Editing a nanobody against Apibacter DNA topoisomerase IV

The target is DNA topoisomerase IV from Apibacter, possibly just one domain of it.

Target sequence: MNKTIFFLFFICSCILHAQNKNLTCLDFTKGEFKSINDDNATLSSIIIRNGQKQLEITNQEYTYKKIHWLNDCDYSLFFSKKDSKKDPFKKYINHNGGIIVKMVKIENDVLYYKTSYFDGKKEVTSSGRLIKISNNSSFN

Starting nanobody, numbered sequentially along the chain: EVKLVESGGGLVQPGGSLRLSCAASGSTFIIKLMGWYRQTPGKQRDLVADITSDGTANYGDSVKGRFTISRDNTKNTVYLQMNSLKPEDTAVYYCYGYLSAGRQYWGQGTQVTVSS

The two are predicted to dock like this:
């Protein structure tokens, strides 16, 4: 009779749930976030979103933008009327589709994105990330 | 009402280590984001590291791999372990906290000097 190796262990099925947060694009439509520019990590802002607008806080300066969703994950940002009224460049951006933001990936509570806009001569691109801080979406 | 109090700065030789601590008082809620910025004269404050209450850490490029941020949520305290210090790490280090709804708090700063 063939005697086998036997088995082994009881497995620890310690599924390492450690840090795996299964966030999706929906989790980034509302809430509070830290936004960080990949080209210069010292450039960062607090972003508060309610789904249709976002407040951006950079070095105590407050900027409001409108969010136009292109799909579940991608959107365009438009400068508010207040911020663009006397700024021809911001008006130009708004007239030409705003700042387009496309999701690249989500890992845990971090969404990685790329932005683009046309400055009149070329497409200007950048990348960054949003780190989710909370679900609170109140501002104003 | 929320106060951030830093400690642990000082003078150290290149290659040395320091550990900064910052305790928040005046809040019964966990501070959602805590971290450290640094500033040299004539420049803006640069992000060194921050960490969410859930433990997600982010580092500035020049310190990644050498500095480690951590926090104790029960004490609303954030720590920065700074290893392999270089003269370019010399700055005033400011504790930062974000509670909610645009409410941000800054400490008074602690000097870190890395010099032979």
């Amino acid at each position: 009779m063939n005697k086998t190796i036997f088995f082994l262990f009881f497995i620890c099925s310690c599924i390492l749930h450690a840090q795996n947060k299964n966030l999706t694009c929906l989790d980034f439509t509302k809430g509070e976030f830290k936004s960080i520019n990949d080209d210069n990590a010292t450039l960062s802002s607090i972003i508060i979103r309610n789904g249709q607008k976002q407040l951006e806080i950079t070095n105590q300066e407050y900027t409001y933008k409108k969010i136009h969703w292109l799909n579940d994950c991608d959107y365009s940002l438009f400068f508010s009327k207040k911020d663009s009224k006397k700024d021809p460049f911001k008006k130009y951006i708004n007239h030409n589709g705003g700042i387009i933001v496309k999701m690249v990936k989500i890992e845990n509570d971090v969404l990685y994105y790329k932005t683009s806009y046309f400055d009149g001569k070329k497409e200007v691109t950048s990348s960054g990330r949003l780190i989710k801080i909370s679900n609170n979406s109140s501002f104003n | 009402e929320v106060k951030l109090v830093e400690s642990g700065g000082g003078l150290v030789q290149p290659g040395g280590s320091l550990r900064l601590s910052c305790a928040a008082s005046g809040s019964t809620f966990i501070i959602k984001l805590m971290g450290w910025y640094r500033q040299t004269p004539g420049k803006q404050r640069d992000l060194v590291a921050d960490i969410t209450s859930d433990g997600t850490a982010n580092y500035g490029d020049s310190v990644k791999g050498r500095f480690t941020i951590s926090r104790d949520n029960t004490k609303n305290t954030v720590y920065l372990q700074m290893n392999s210090l270089k003269p370019e790490d010399t700055a005033v280090y400011y504790c930062y906290g974000y509670l909610s709804a645009g409410r941000q708090y800054w400490g008074q700063g602690t000097q870190v000097t890395v010099s032979s």

All structures and outcomes here are computed predictions, and none has been measured.

What does K32Y + G102M do to the starting nanobody? Its Lys32, in CDR1, rests against target Ile133 and Ser134, while Gly102, in CDR3, grazes target Glu32, Ile48, Ile57 and Tyr62.

Prediction: The mutant scores far below the start and has no reliable pose. Both side chains grow, so crowding is plausible.

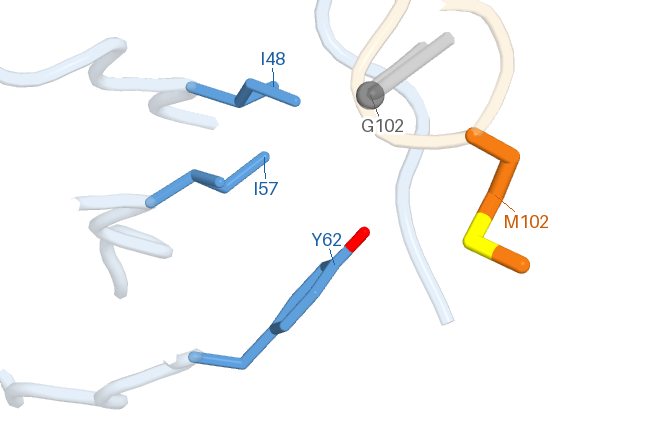
G102M near target Ile48, Ile57 and Tyr62, overlaid on the starting pose, with the old side chain gray, the new one orange and target residues blue. Dashes in these pictures mark polar contacts in a single prediction; only those that persist from model to model count as bonds in the text.

How does Y96R + Y98K fare in CDR3? Tyr96 brushes target Lys34 and Ile46. Tyr98 hydrogen-bonds to target Glu32 and packs against it, Ile46 and Ile133.

Prediction: It scores far below the start, with no convincing placement. Positive charges may be poor substitutes for rings beside isoleucines and a lysine.

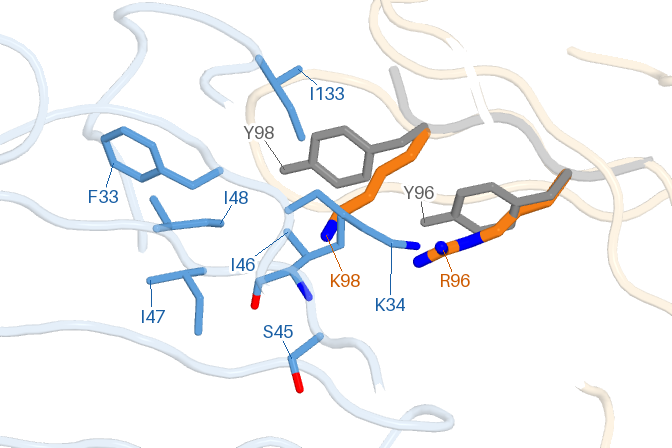
Y96R + Y98K near target Lys34, Ile46 and Ile133, overlaid on the starting pose.

What about L33H + D54K? The binder's Leu33, in CDR1, lies against target Lys34 and Ile133, while Asp54, in CDR2, has no consistent partner.

Prediction: This pair scores far below the start, and its pose is uncertain. Polar histidine may spoil leucine's hydrophobic packing, though either edit could be responsible.

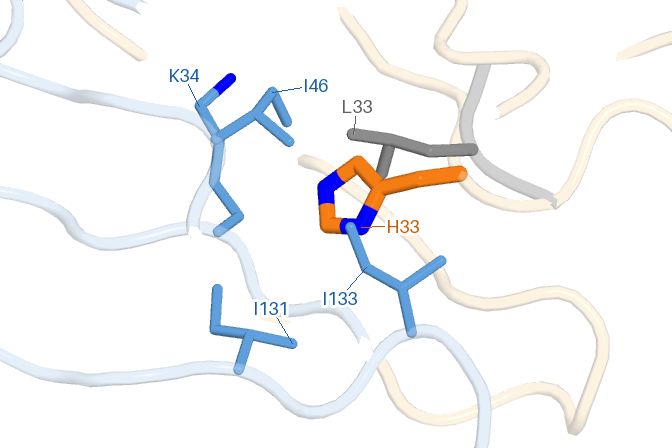
L33H near target Lys34, Ile131 and Ile133.

Where does D54Y + Q104W land? Asp54 has no steady contact, and Gln104, in CDR3, only skims target Ile46 and Ile57.

Prediction: It scores about level with the start, which remains the current lead. Tyr54 grazes target Asp109, Lys132 and Ile133, Trp104 packs against target Ile46, and binder Tyr96 gains a hydrogen bond to target Lys34. These peripheral positions seem to have room for rings, with no net benefit.

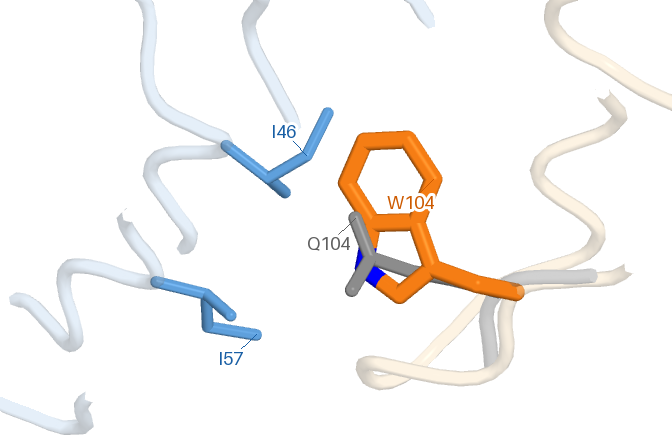
Q104W beside target Ile46 and Ile57.

What happens with K32F + A101L? Binder Lys32 sits against target Ile133 and Ser134, and Ala101, in CDR3, hydrogen-bonds to target Glu32 through its backbone.

Prediction: The mutant scores far below the current lead, without a dependable pose. A backbone bond needs a precisely placed loop, which added bulk at either site might disturb.

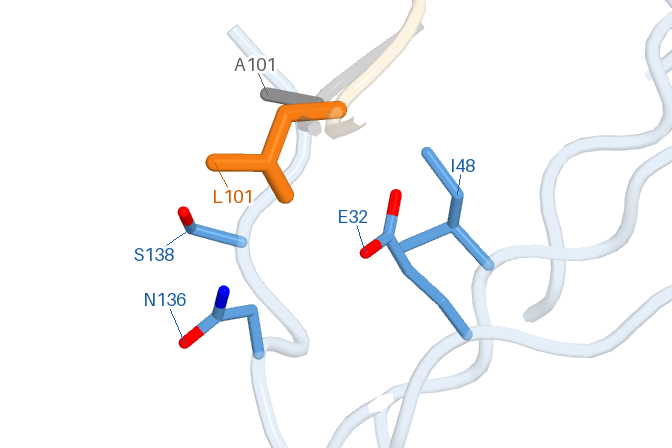
A101L near target Glu32, Ile48 and Asn136.

How does Y98G + S100N compare? Tyr98 bonds to target Glu32 and packs against Ile46 and Ile133. Ser100, also in CDR3, lightly touches target Glu32 and Asn136.

Prediction: It scores far below the current lead, and no clear pose emerges. Glycine removes both ring and hydroxyl, making it the likelier cause.

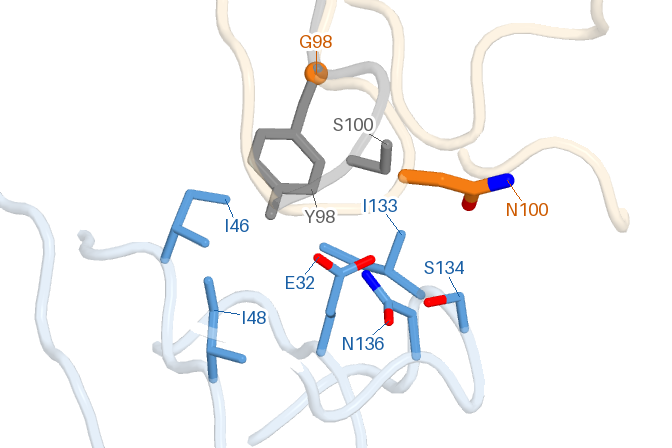
Y98G + S100N near target Glu32, Ile46 and Asn136, overlaid on the starting pose.

What comes of N58Q + Y98F? Asn58, in CDR2, nestles against target Ile36 and Ile131, and Tyr98 combines ring packing with its bond to target Glu32.

Prediction: This mutant scores below the current lead. Gln58 keeps its packing and hydrogen-bonds to target Arg129. Phe98 also keeps its packing but loses the Glu32 bond, suggesting that the hydroxyl matters.

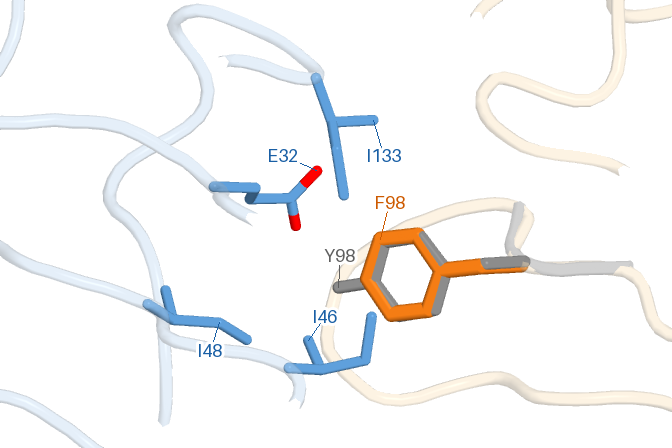
Y98F among target Glu32, Ile46 and Ile133.

What is the effect of D50Y + G102N? Asp50, in CDR2, forms a salt bridge with target Lys34, while Gly102 lies loosely by target Ile48, Ile57 and Tyr62.

Prediction: The pair scores far below the current lead and cannot be placed reliably. Losing the charge pair is a plausible cause, though asparagine could also strain the loop.

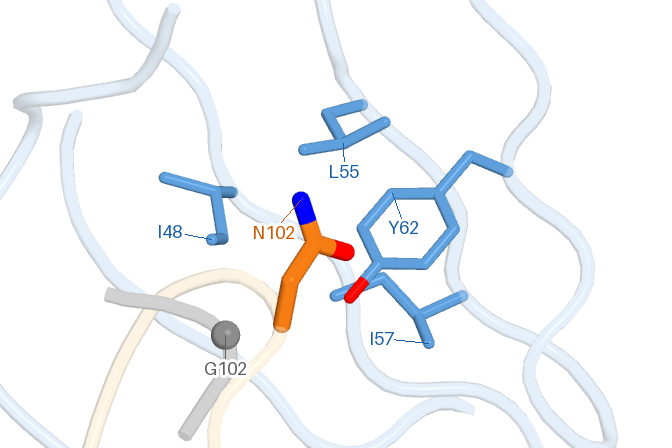
G102N near target Ile48, Ile57 and Tyr62, overlaid on the starting pose.

How about A101F + G102S? Ala101 makes the backbone bond to target Glu32, which neighboring Gly102 just brushes.

Prediction: With no trustworthy pose, it scores far below the current lead. This stretch of CDR3 may need small residues to approach the target.

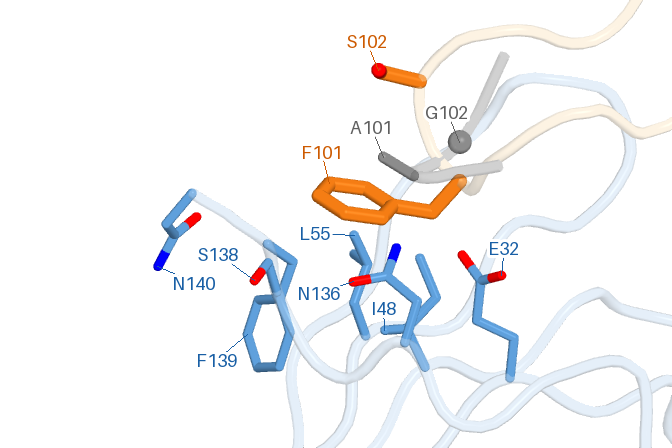
A101F + G102S near target Glu32, Ile48 and Asn136, overlaid on the starting pose.

What does D50Q + Y98W bring? Asp50 pairs with target Lys34, and Tyr98 contacts target Glu32, Ile46 and Ile133.

Prediction: It scores far below the current lead, its pose unresolved. Glutamine lacks the charge and tryptophan the hydroxyl, so two polar anchors may be compromised together.

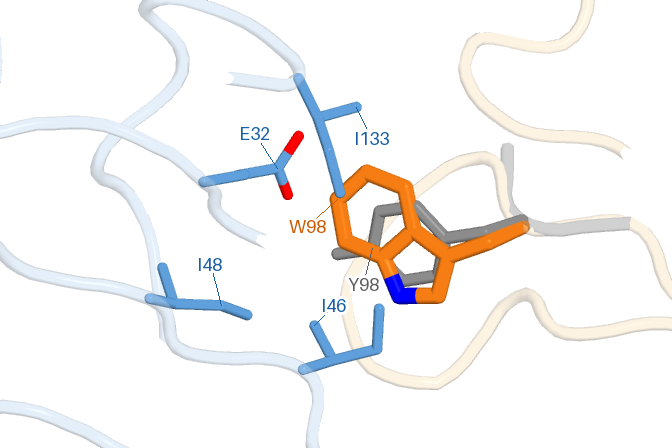
Y98W near target Glu32, Ile46 and Ile133, overlaid on the starting pose.

How does Y96R + Y98R turn out? Tyr96 skims target Lys34 and Ile46, while Tyr98 bonds to target Glu32 and packs against Ile46 and Ile133.

Prediction: This one scores far below the current lead and lacks a credible pose. Arginine could in principle pair with glutamate, but the nearby isoleucines probably disfavor charge. Both basic pairs include Y96R, so the positions cannot be separated.

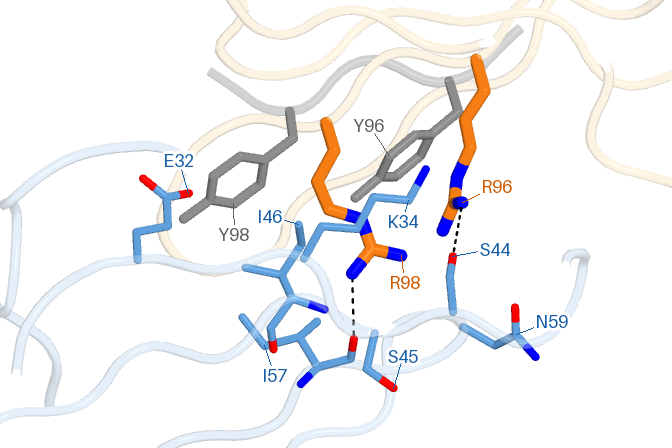
Y96R + Y98R near target Glu32, Lys34 and Ile46.

Where does A101S + G102Y rank? Ala101 bonds to target Glu32 through its backbone, and Gly102 is in light contact with target Ile48, Ile57 and Tyr62.

Prediction: It scores below the current lead. Tyr102 packs against target Tyr62 and binder Lys32 gains a salt bridge to target Glu32. However, Ser101 loses the backbone bond and binder Thr56 loses its hydrogen bond to target Asp109. The ring may fit only by shifting the binder.

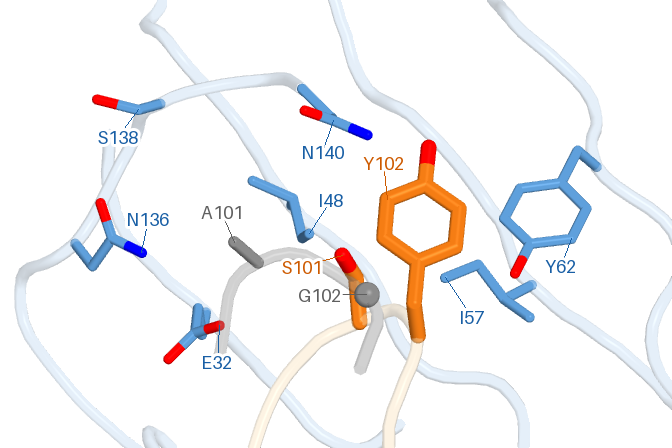
A101S + G102Y near target Glu32, Ile57 and Tyr62.

What follows from Y96V + Y98F? Tyr96 grazes target Lys34 and Ile46, and Tyr98 supplies the side-chain bond to target Glu32.

Prediction: The mutant scores far below the current lead, with no settled pose. Y98F kept a pose alongside N58Q, so Tyr96 may matter more than its light contacts imply.

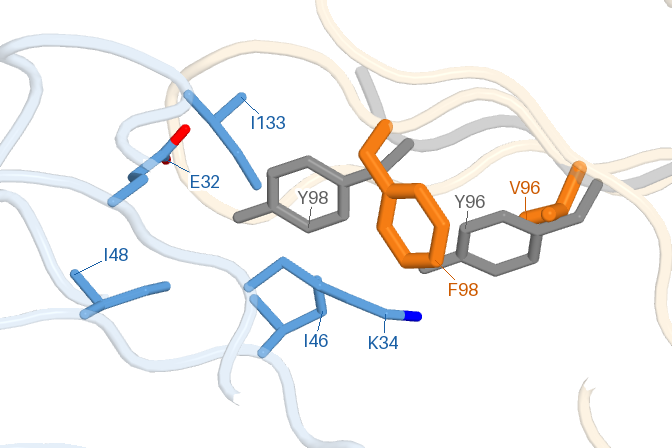
Y96V + Y98F near target Glu32, Lys34 and Ile46.

How does A101T + Q104R perform? Ala101 holds target Glu32 by its backbone, while Gln104 brushes target Ile46 and Ile57.

Prediction: It scores far below the current lead, and its placement is doubtful. Branched threonine could distort the loop, or arginine could sit poorly by the isoleucines.

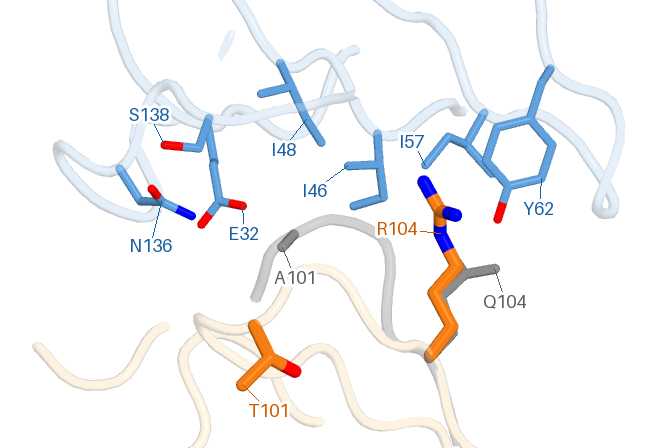
A101T + Q104R near target Glu32, Ile46 and Ile57, overlaid on the starting pose.

What about K32L + D54R? Binder Lys32 leans on target Ile133 and Ser134, and Asp54 has no regular partner.

Prediction: This mutant scores above the start and becomes the current lead, carrying both edits forward. Leu32 keeps both contacts and Arg54 grazes target Asp109, though binder Tyr98 loses its packing against target Ile133. Leucine may suit the isoleucine without a ring's bulk, and arginine puts a positive charge near an acid. Neither edit can be credited alone.

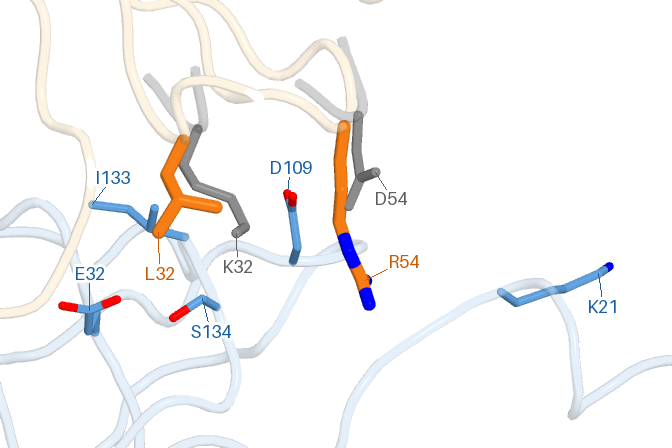
K32L + D54R near target Asp109, Ile133 and Ser134.

What does D50E + S100P do to this design? Asp50 makes the salt bridge to target Lys34, and Ser100 skims target Glu32 and Asn136.

Prediction: It scores below the current lead. Glu50 keeps the bridge and adds packing, while Pro100 touches as lightly as serine. Binder Tyr98 regains target Ile133 as Leu32 loses it. The contacts do not clearly explain the drop.

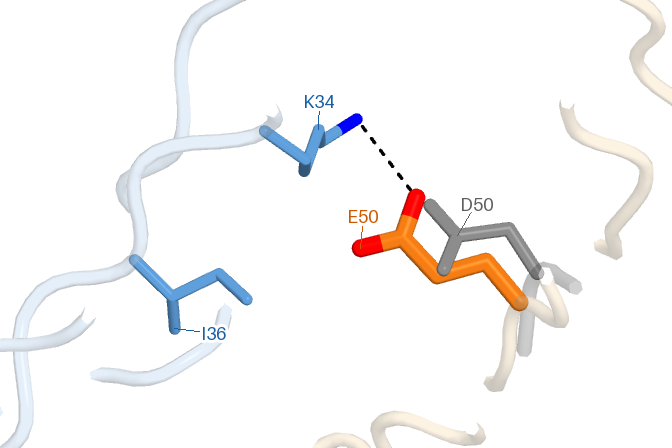
D50E beside target Lys34 and Ile36.

How does N58Q + S100G fare? In the current lead, Asn58 packs against target Ile36 and Ile131 and hydrogen-bonds to Arg129, while Ser100 brushes target Glu32 and Asn136.

Prediction: The mutant scores above the current lead, and both edits are kept. Gln58 retains target Arg129 and Ile131 but leaves Ile36, Gly100 only grazes target Glu32, and binder Tyr98 recovers target Ile133. Glycine might let CDR3 settle, though its effect is not isolated. The result also points to Y98F as the trouble in the earlier N58Q mutant.

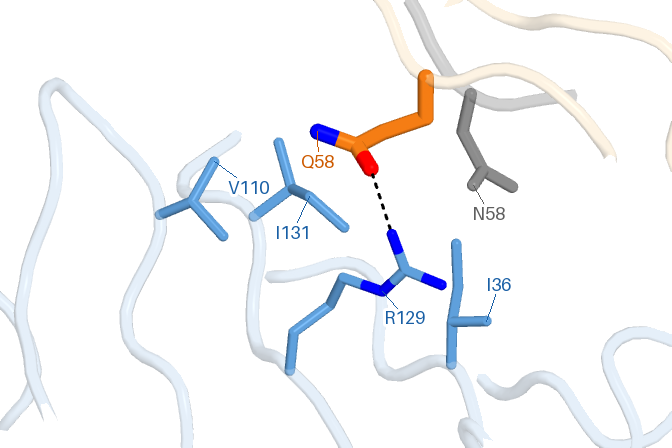
N58Q near target Ile36, Arg129 and Ile131.

The best design is therefore K32L + D54R + N58Q + S100G, which scores far above the start and has a confidently predicted interface.

Its sequence: EVKLVESGGGLVQPGGSLRLSCAASGSTFIILLMGWYRQTPGKQRDLVADITSRGTAQYGDSVKGRFTISRDNTKNTVYLQMNSLKPEDTAVYYCYGYLGAGRQYWGQGTQVTVSS

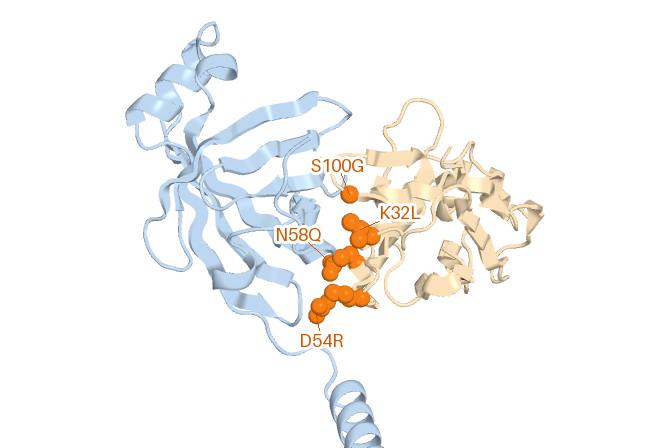
The whole final complex, with the target pale blue, the binder pale orange and side chains that differ from the start as orange spheres.

The predictions favor a binder that combines hydrophobic packing with well-placed polar partners. Tyr98 offers a ring to target Ile46 and Ile133 and a hydroxyl to Glu32, while binder Leu32 also covers Ile133. Small Ala101 bonds through its backbone to target Glu32 and Asn140. Acidic Asp50 and framework Tyr37 hold target Lys34, and framework Asp46 rests on target Thr42. In the best design, basic Arg54 forms a salt bridge with target Asp109, Thr56 hydrogen-bonds to that same acid, and Gln58 bonds to target Arg129, with the latter two packing against target Ile131.

Because every edit came paired, the warnings are tentative. The predictions favor keeping binder Leu33, Asp50, Tyr96 and Tyr98, and avoiding aromatic rings at binder position 32, positive charges at 96 and 98, and anything larger than alanine at 101 or glycine at 102.